User: The target is the bacterial signal transduction protein TRAP: MSLTVNLYYTGKNGSAKRFIEAMINEGIVARIKAQPGNLKYDYFLSYEDPETVLLIDSWINQEALDKHHASDMMKEIAALRDKYDLHMKMERYKEDNGSHNDDHFLRK

The starting nanobody, numbered sequentially along its chain, is: QLQLVESGGGLVQAGGSMRLSCAASGTISYYWMGWHRQAPGKQRELVAKILIGITTYDDSVKGRFTISRDNTKNTVYLQMNSLKVEDTAVYYCAASFVYSLEIDYWGQGTQVTVSS

Predicted starting complex, target first:
Amino acid sequence: MSLTVNLYYTGKNGSAKRFIEAMINEGIVARIKAQPGNLKYDYFLSYEDPETVLLIDSWINQEALDKHHASDMMKEIAALRDKYDLHMKMERYKEDNGSHNDDHFLRK
Amino acid sequence: QLQLVESGGGLVQAGGSMRLSCAASGTISYYWMGWHRQAPGKQRELVAKILIGITTYDDSVKGRFTISRDNTKNTVYLQMNSLKVEDTAVYYCAASFVYSLEIDYWGQGTQVTVSS
């Protein structure tokens, strides 16, 4: 069963956006997306609060997420989080497959 | 705020075994949980740490000590076998969030004394 973690990072004076830029420019996002079991690792900017960014972080199962959390790149991420003085909030979800015909919402 | 409470320390003869426990006041799922020790006149040093099933041990304890955890009880254990006088120290439980570079929480410590 896949799971999704929404991570909200709040900074000051544009620091959350600079954190995203560093995550991309240092190749960390690309390395995470290449990890076995990563399904999604996408950043979004909050329109109503420009100091907050959202990461949608999806994995095929808990084991894949656990291996990510044990990896050495977590030290790189932690250092950037500290550098940009970000504060985190987390929401965790499990996937709801196949109980709805959601294809009606798709536009071709 | 995570609170850590150690138990299980005491006096043991060399060659014996002892199990330390560390109860956490909340979930430990996203924390490197670990044991550090401080011998008289020495600096506190890492003994073992665990995240889920992934473990790291100091070379001096490999093969003798085993760290484990029970997430349903939010408890971490250190099984110490083949104890040596050199293992005598105060043992501290520690927690470090996976996004942290430092130890975020420490327990009060429990004394382990290995007599010959």
């Amino acid at each position: 069963m896949s799971l999704t973690v929404n991570l909200y990072y709040t900074g000051k004076n544009g620091s959350a956006k600079r954190f995203i830029e560093a995550m991309i420019n240092e190749g960390i996002v690309a390395r995470i997306k290449a990890q076995p079991g990563n399904l999604k690792y996408d950043y979004f900017l909050s329109y109503e609060d420009p100091e907050t960014v959202l990461l949608i972080d999806s994995w095929i199962n808990q084991e894949a997420l656990d291996k990510h959390h044990a990896s050495d790149m977590m030290k790189e991420i932690a250092a950037l989080r500290d550098k940009y003085d970000l504060h985190m909030k987390m929401e965790r979800y499990k996937e709801d497959n196949g109980s709805h015909n959601d294809d009606h919402f798709l536009r071709k | 705020q995570l609170q850590l409470v150690e138990s299980g320390g005491g006096l043991v003869q060399a060659g014996g075994s002892m199990r330390l426990s560390c109860a956490a006041s909340g979930t430990i799922s996203y924390y490197w949980m670990g044991w550090h020790r401080q011998a008289p006149g020495k600096q506190r040093e890492l003994v073992a740490k665990i995240l889920i099933g992934i473990t790291t041990y100091d070379d001096s304890v490999k093969g003798r000590f085993t760290i484990s955890r029970d997430n349903t009880k939010n408890t971490v254990y250190l099984q110490m076998n083949s104890l040596k006088v050199e293992d005598t120290a105060v043992y501290y439980c520690a927690a470090s969030f996976v996004y942290s570079l430092e130890i975020d929480y420490w327990g009060q410590g429990t004394q382990v004394t290995v007599s010959s």

All structures and binding outcomes here are computed, not measured. How does G53S in the binder's CDR2 fare?

Expert: It outperforms the start by a wide margin in silico and becomes the working design. Gly53 has no stable contact, whereas Ser53 hydrogen-bonds to target Asp66 through both backbone and side chain. Binder Leu51 shifts from target Ala70 to Asp66, and binder Ile52 trades packing against Asp66 for a backbone hydrogen bond to it and contact with target Gln62. Serine probably anchors the loop around the aspartate.

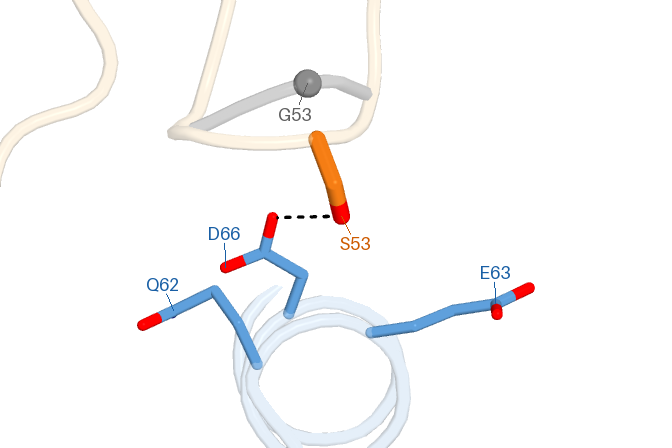
G53S beside target Gln62, Glu63 and Asp66, with the old binder laid onto the new pose (old residue gray, new orange, target blue). These views use one predicted model apiece and draw its polar contacts as dashes; the description keeps to bonds found in a majority of the models.

User: What about L51R with S53Y?

Expert: This mutant underperforms badly. Leu51 lies against target Asp66 and His69, and Ser53 bonds to Asp66. The larger replacements may crowd this patch, but no reliable pose is predicted, and neither swap can be blamed alone.

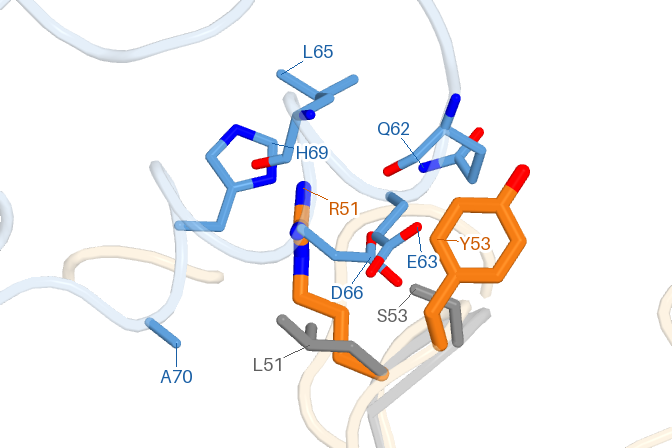
L51R and S53Y laid onto the earlier pose, with target Gln62, Glu63, Leu65, Asp66, His69 and Ala70.

User: And S100D, in CDR3?

Expert: It underperforms the working design. Ser100 only grazes target Ala78 and Arg81. Aspartate forms a salt bridge with Arg81, and binder Tyr30 gains contact with target Arg92, so the contacts do not explain the decline. The cost of stripping water from the carboxylate may outweigh the pairing.

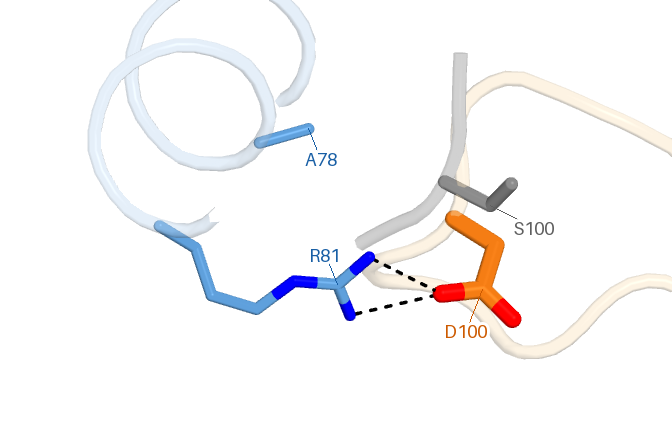
S100D beside target Ala78 and Arg81.

User: What do S29I and I52P do together?

Expert: The pair outperforms in silico, and both swaps join the working design. In CDR1, Ile29 reaches target Arg92, where serine had no lasting contact. In CDR2, Pro52 gives up the backbone hydrogen bond to target Asp66 but rests against both it and Gln62. Binder Tyr30 loses contact with target His69. Added packing or a stiffer loop could each account for the gain.

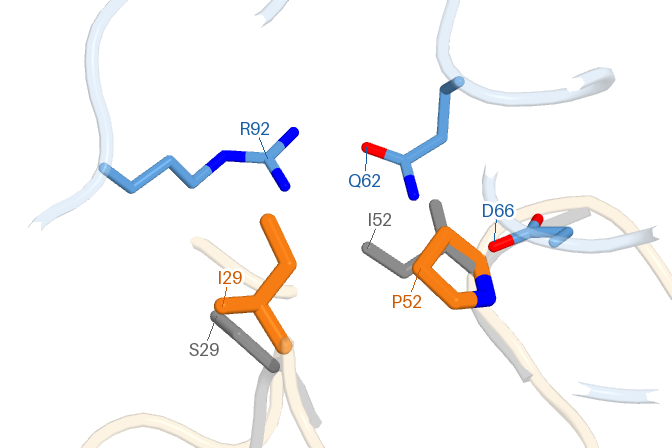
S29I and I52P with target Gln62, Asp66 and Arg92.

User: How does Y99L compare?

Expert: It underperforms. Tyr99 in CDR3 touches target Leu7, Met74, Ile77 and Met88 and has a backbone hydrogen bond with Arg81. Leucine loses Leu7 and that bond, which suggests that the longer aromatic side chain fills this hydrophobic patch better.

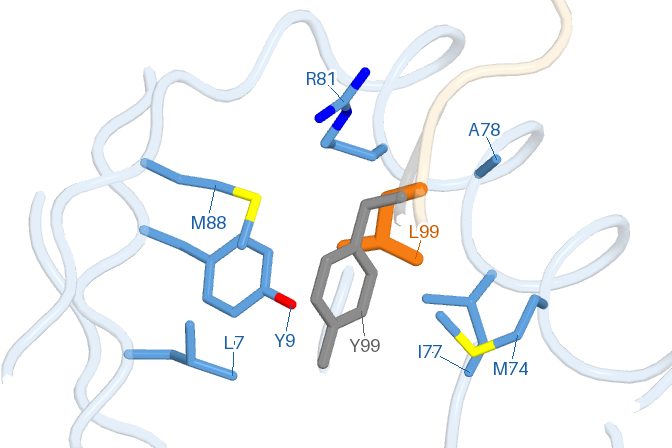
Y99L among target Leu7, Tyr9, Met74, Ile77, Ala78, Arg81 and Met88.

User: What happens with L101E?

Expert: The mutant underperforms, so leucine stays. This CDR3 residue lies along a target helix at Lys75 and Ala78. Glutamate keeps only Ala78 and brings its negative charge close to target Asp82, probably adding repulsion to the lost packing.

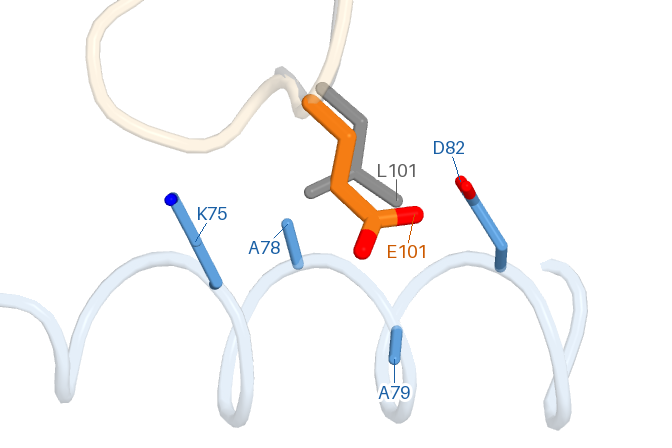
L101E near target Lys75, Ala78, Ala79 and Asp82.

User: Suppose I54R is combined with V98I?

Expert: Together they underperform by a large margin. Ile54 in CDR2 contacts target Asp66 and Lys67, while Val98 in CDR3 meets target His69 and Met74. The mutant cannot be placed with confidence. Arginine might be repelled by Lys67, or isoleucine might be too large for valine's spot.

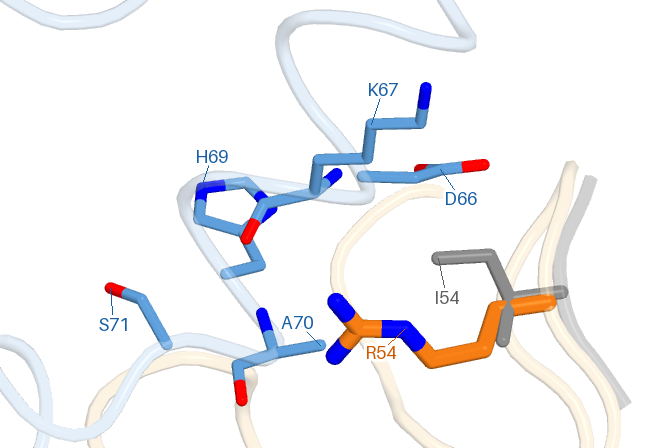
I54R laid onto the earlier pose, with target Asp66, Lys67, His69, Ala70 and Ser71.

User: What does L51I do?

Expert: It underperforms in silico. Leu51 spans target Asp66 and His69, but isoleucine touches only Asp66. The two side chains are equal in size, so shape seems to matter: branching nearer the backbone may leave the histidine out of reach.

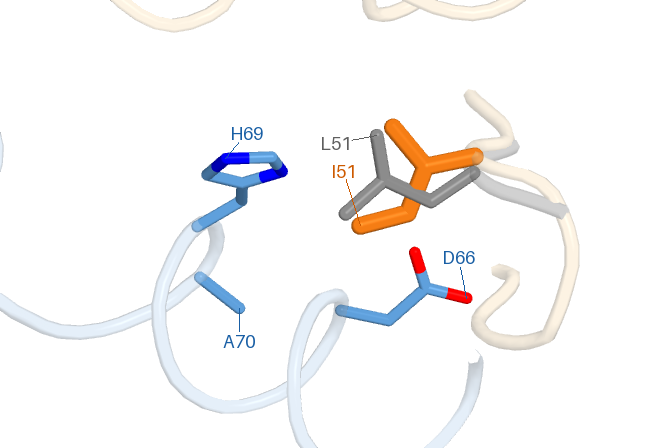
L51I beside target Asp66, His69 and Ala70.

User: And P52T?

Expert: Threonine underperforms proline here. It retains the contact with target Gln62 but loses Asp66. The proline ring may both supply a packing surface and hold CDR2 in a suitable bend.

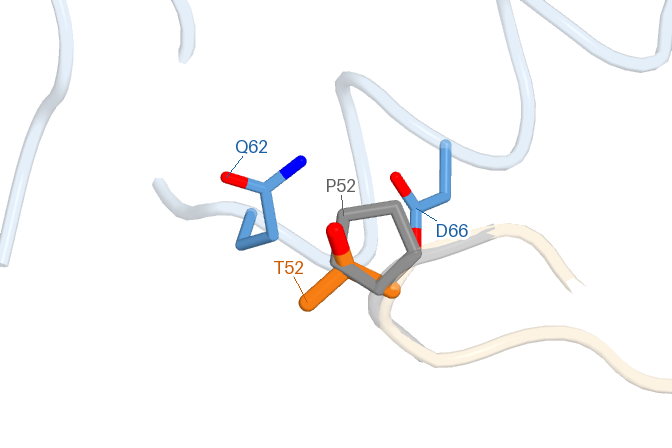
P52T with target Gln62 and Asp66.

User: How about L51D plus V98W?

Expert: This mutant falls far short of the working design in silico. Leu51 and Val98 both touch target His69, alongside Asp66 and Met74 respectively, and no dependable pose emerges for their replacements. An acid next to Asp66 and a bulky ring in place of valine are both plausible causes.

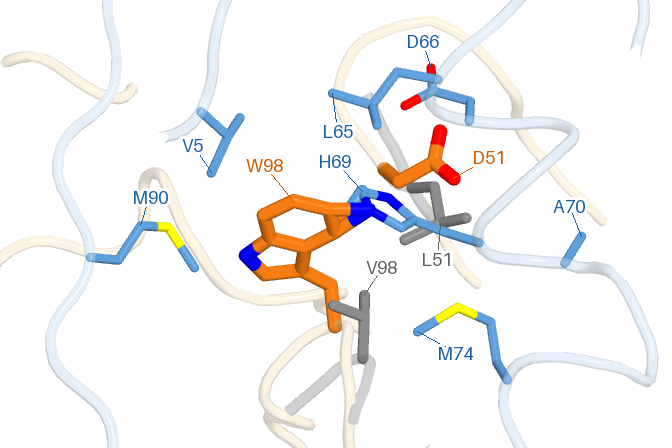
L51D and V98W with target Val5, Leu65, Asp66, His69, Ala70, Met74 and Met90.

User: What is the effect of S100P?

Expert: It underperforms severely. Serine's light touch on target Ala78 and Arg81 hardly explains that, and the mutant's placement is uncertain. Proline restricts the backbone and removes its amide hydrogen, which could distort CDR3 between binder Tyr99 and Leu101.

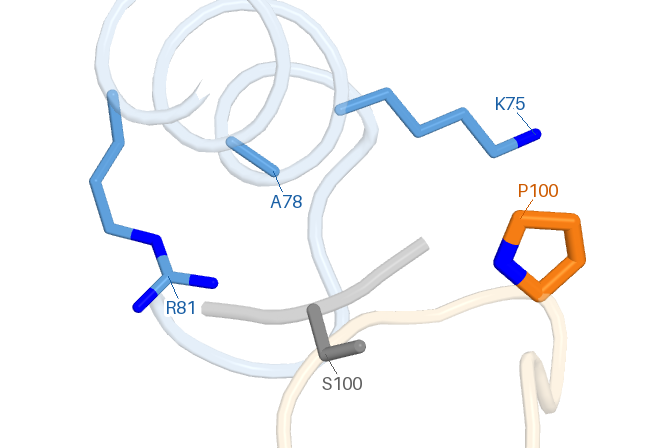
S100P laid onto the earlier pose, near target Lys75, Ala78 and Arg81.

User: And S100E?

Expert: Glutamate also underperforms heavily. Although Ser100 sits by target Arg81, there is no trustworthy pose to show a new charge pair. Taken with aspartate and proline, this suggests that the loop prefers a small, neutral residue that leaves its backbone free.

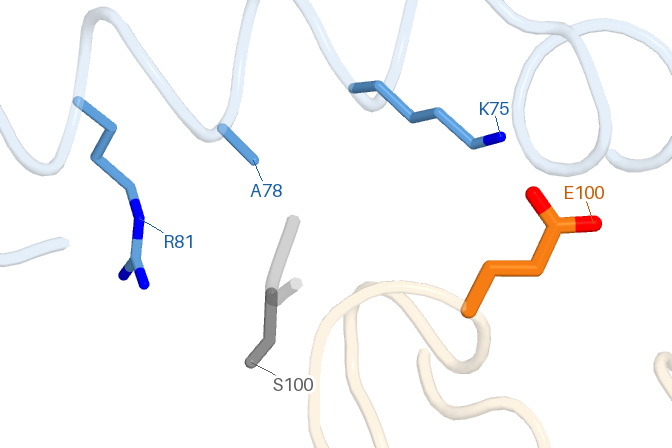
S100E laid onto the earlier pose, near target Lys75, Ala78 and Arg81.

User: How does Y30R in CDR1 fare?

Expert: It greatly underperforms the working design. Tyr30 lies across Met90 and Arg92 on a target strand, whereas arginine keeps only Met90. A neutral ring probably suits the side of Arg92 much better than another positive charge does.

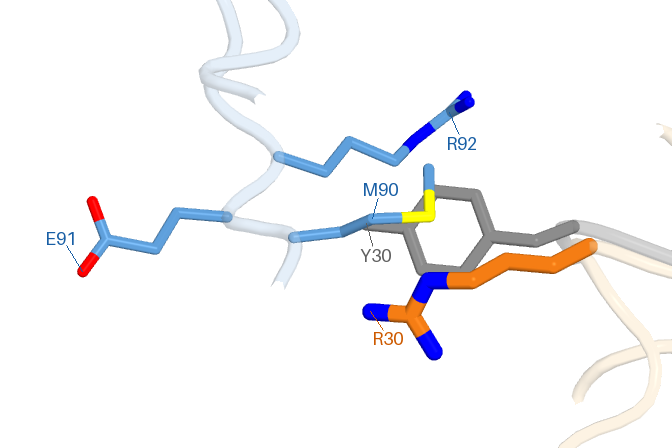
Y30R beside target Met90, Glu91 and Arg92.

User: What about S53H with Y99V?

Expert: The combination underperforms by a wide margin. His53 keeps the backbone hydrogen bond to target Asp66 and packs against Gln62, Glu63 and Asp66, but serine's side-chain bond is gone. Val99 holds target Met74, Ile77 and the backbone bond with Arg81, while exchanging Leu7 and Met88 for packing against Ala78 and Arg81. The new contacts apparently do not make up for those lost, though each swap's share is unknown.

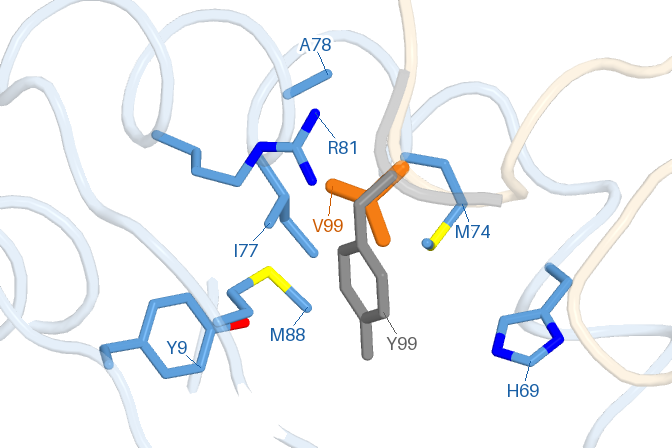
Y99V among target Tyr9, His69, Met74, Ile77, Ala78, Arg81 and Met88.

User: What does S96Q do?

Expert: It outperforms in silico and is carried into the working design. Neither serine nor glutamine at this CDR3 position touches the target consistently, so the contacts offer no explanation. An indirect effect on loop shape is possible.

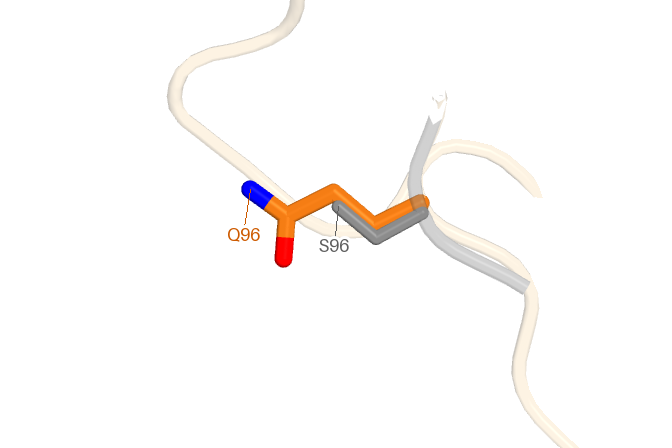
S96Q, with no target residue close enough to be drawn.

User: And L51K together with V98F?

Expert: The pair underperforms sharply and is not kept. Leu51 and Val98 between them cover target Asp66, His69 and Met74, while the mutant has no well-defined pose. Lysine could in principle pair with Asp66, but it may fit less snugly than leucine, and phenylalanine may be too bulky. The two effects cannot be separated.

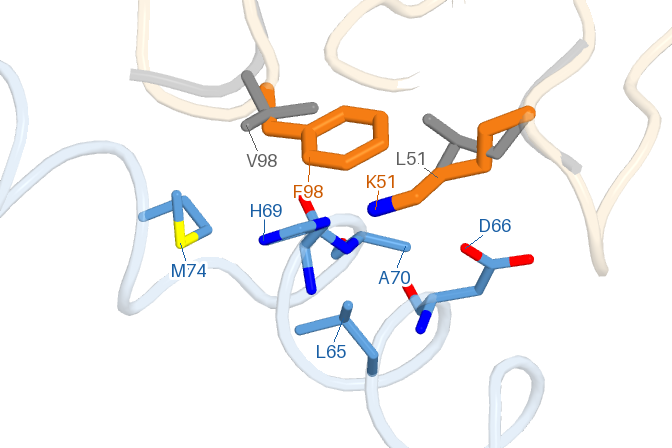
L51K and V98F laid onto the earlier pose, with target Leu65, Asp66, His69, Ala70 and Met74.

User: Which design comes out best overall?

Expert: The one carrying S29I, I52P, G53S and S96Q, which far outperforms the start in silico and has a confidently predicted interface: QLQLVESGGGLVQAGGSMRLSCAASGTIIYYWMGWHRQAPGKQRELVAKILPSITTYDDSVKGRFTISRDNTKNTVYLQMNSLKVEDTAVYYCAAQFVYSLEIDYWGQGTQVTVSS

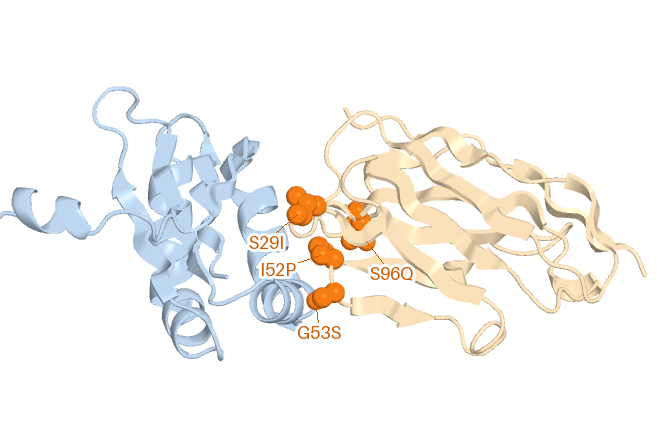
The whole final complex, with the target pale blue, the binder pale orange and the side chains changed by S29I, I52P, G53S and S96Q as orange spheres.

User: What does this target want from a binder?

Expert: The predictions favor a CDR2 fitted closely around target Asp66, with binder Ser53 supplying hydrogen bonds and Leu51, Pro52 and Ile54 supplying nonpolar packing.

In CDR3 they favor aromatic Tyr99 on the hydrophobic patch of target Leu7, Met74, Ile77 and Met88, and nonpolar Leu101 along target Lys75, Ala78 and Ala79. Binder Val98 meets target His69 and Met74. Keeping it small looks prudent, though larger residues appear only in double mutants. Binder Ser100 and Gln96 are preferred despite little or no contact.

In CDR1, Tyr30 covers target Met90 and Arg92. Binder Ile29 also touches Arg92, although its own contribution is not isolated. Binder Trp32 rests on target Ala70, and binder Phe97 on target Arg81, Met88 and Met90, but neither is varied here.

On the binder, the predictions argue against arginine at 30, acids at 100 or 101, proline at 100, smaller aliphatic residues at 99, threonine at 52 and even isoleucine at 51. Although the target site carries many charges, every mutant that adds a charged side chain underperforms, so close neutral packing and well-placed hydrogen bonds look like the better route to predicted affinity.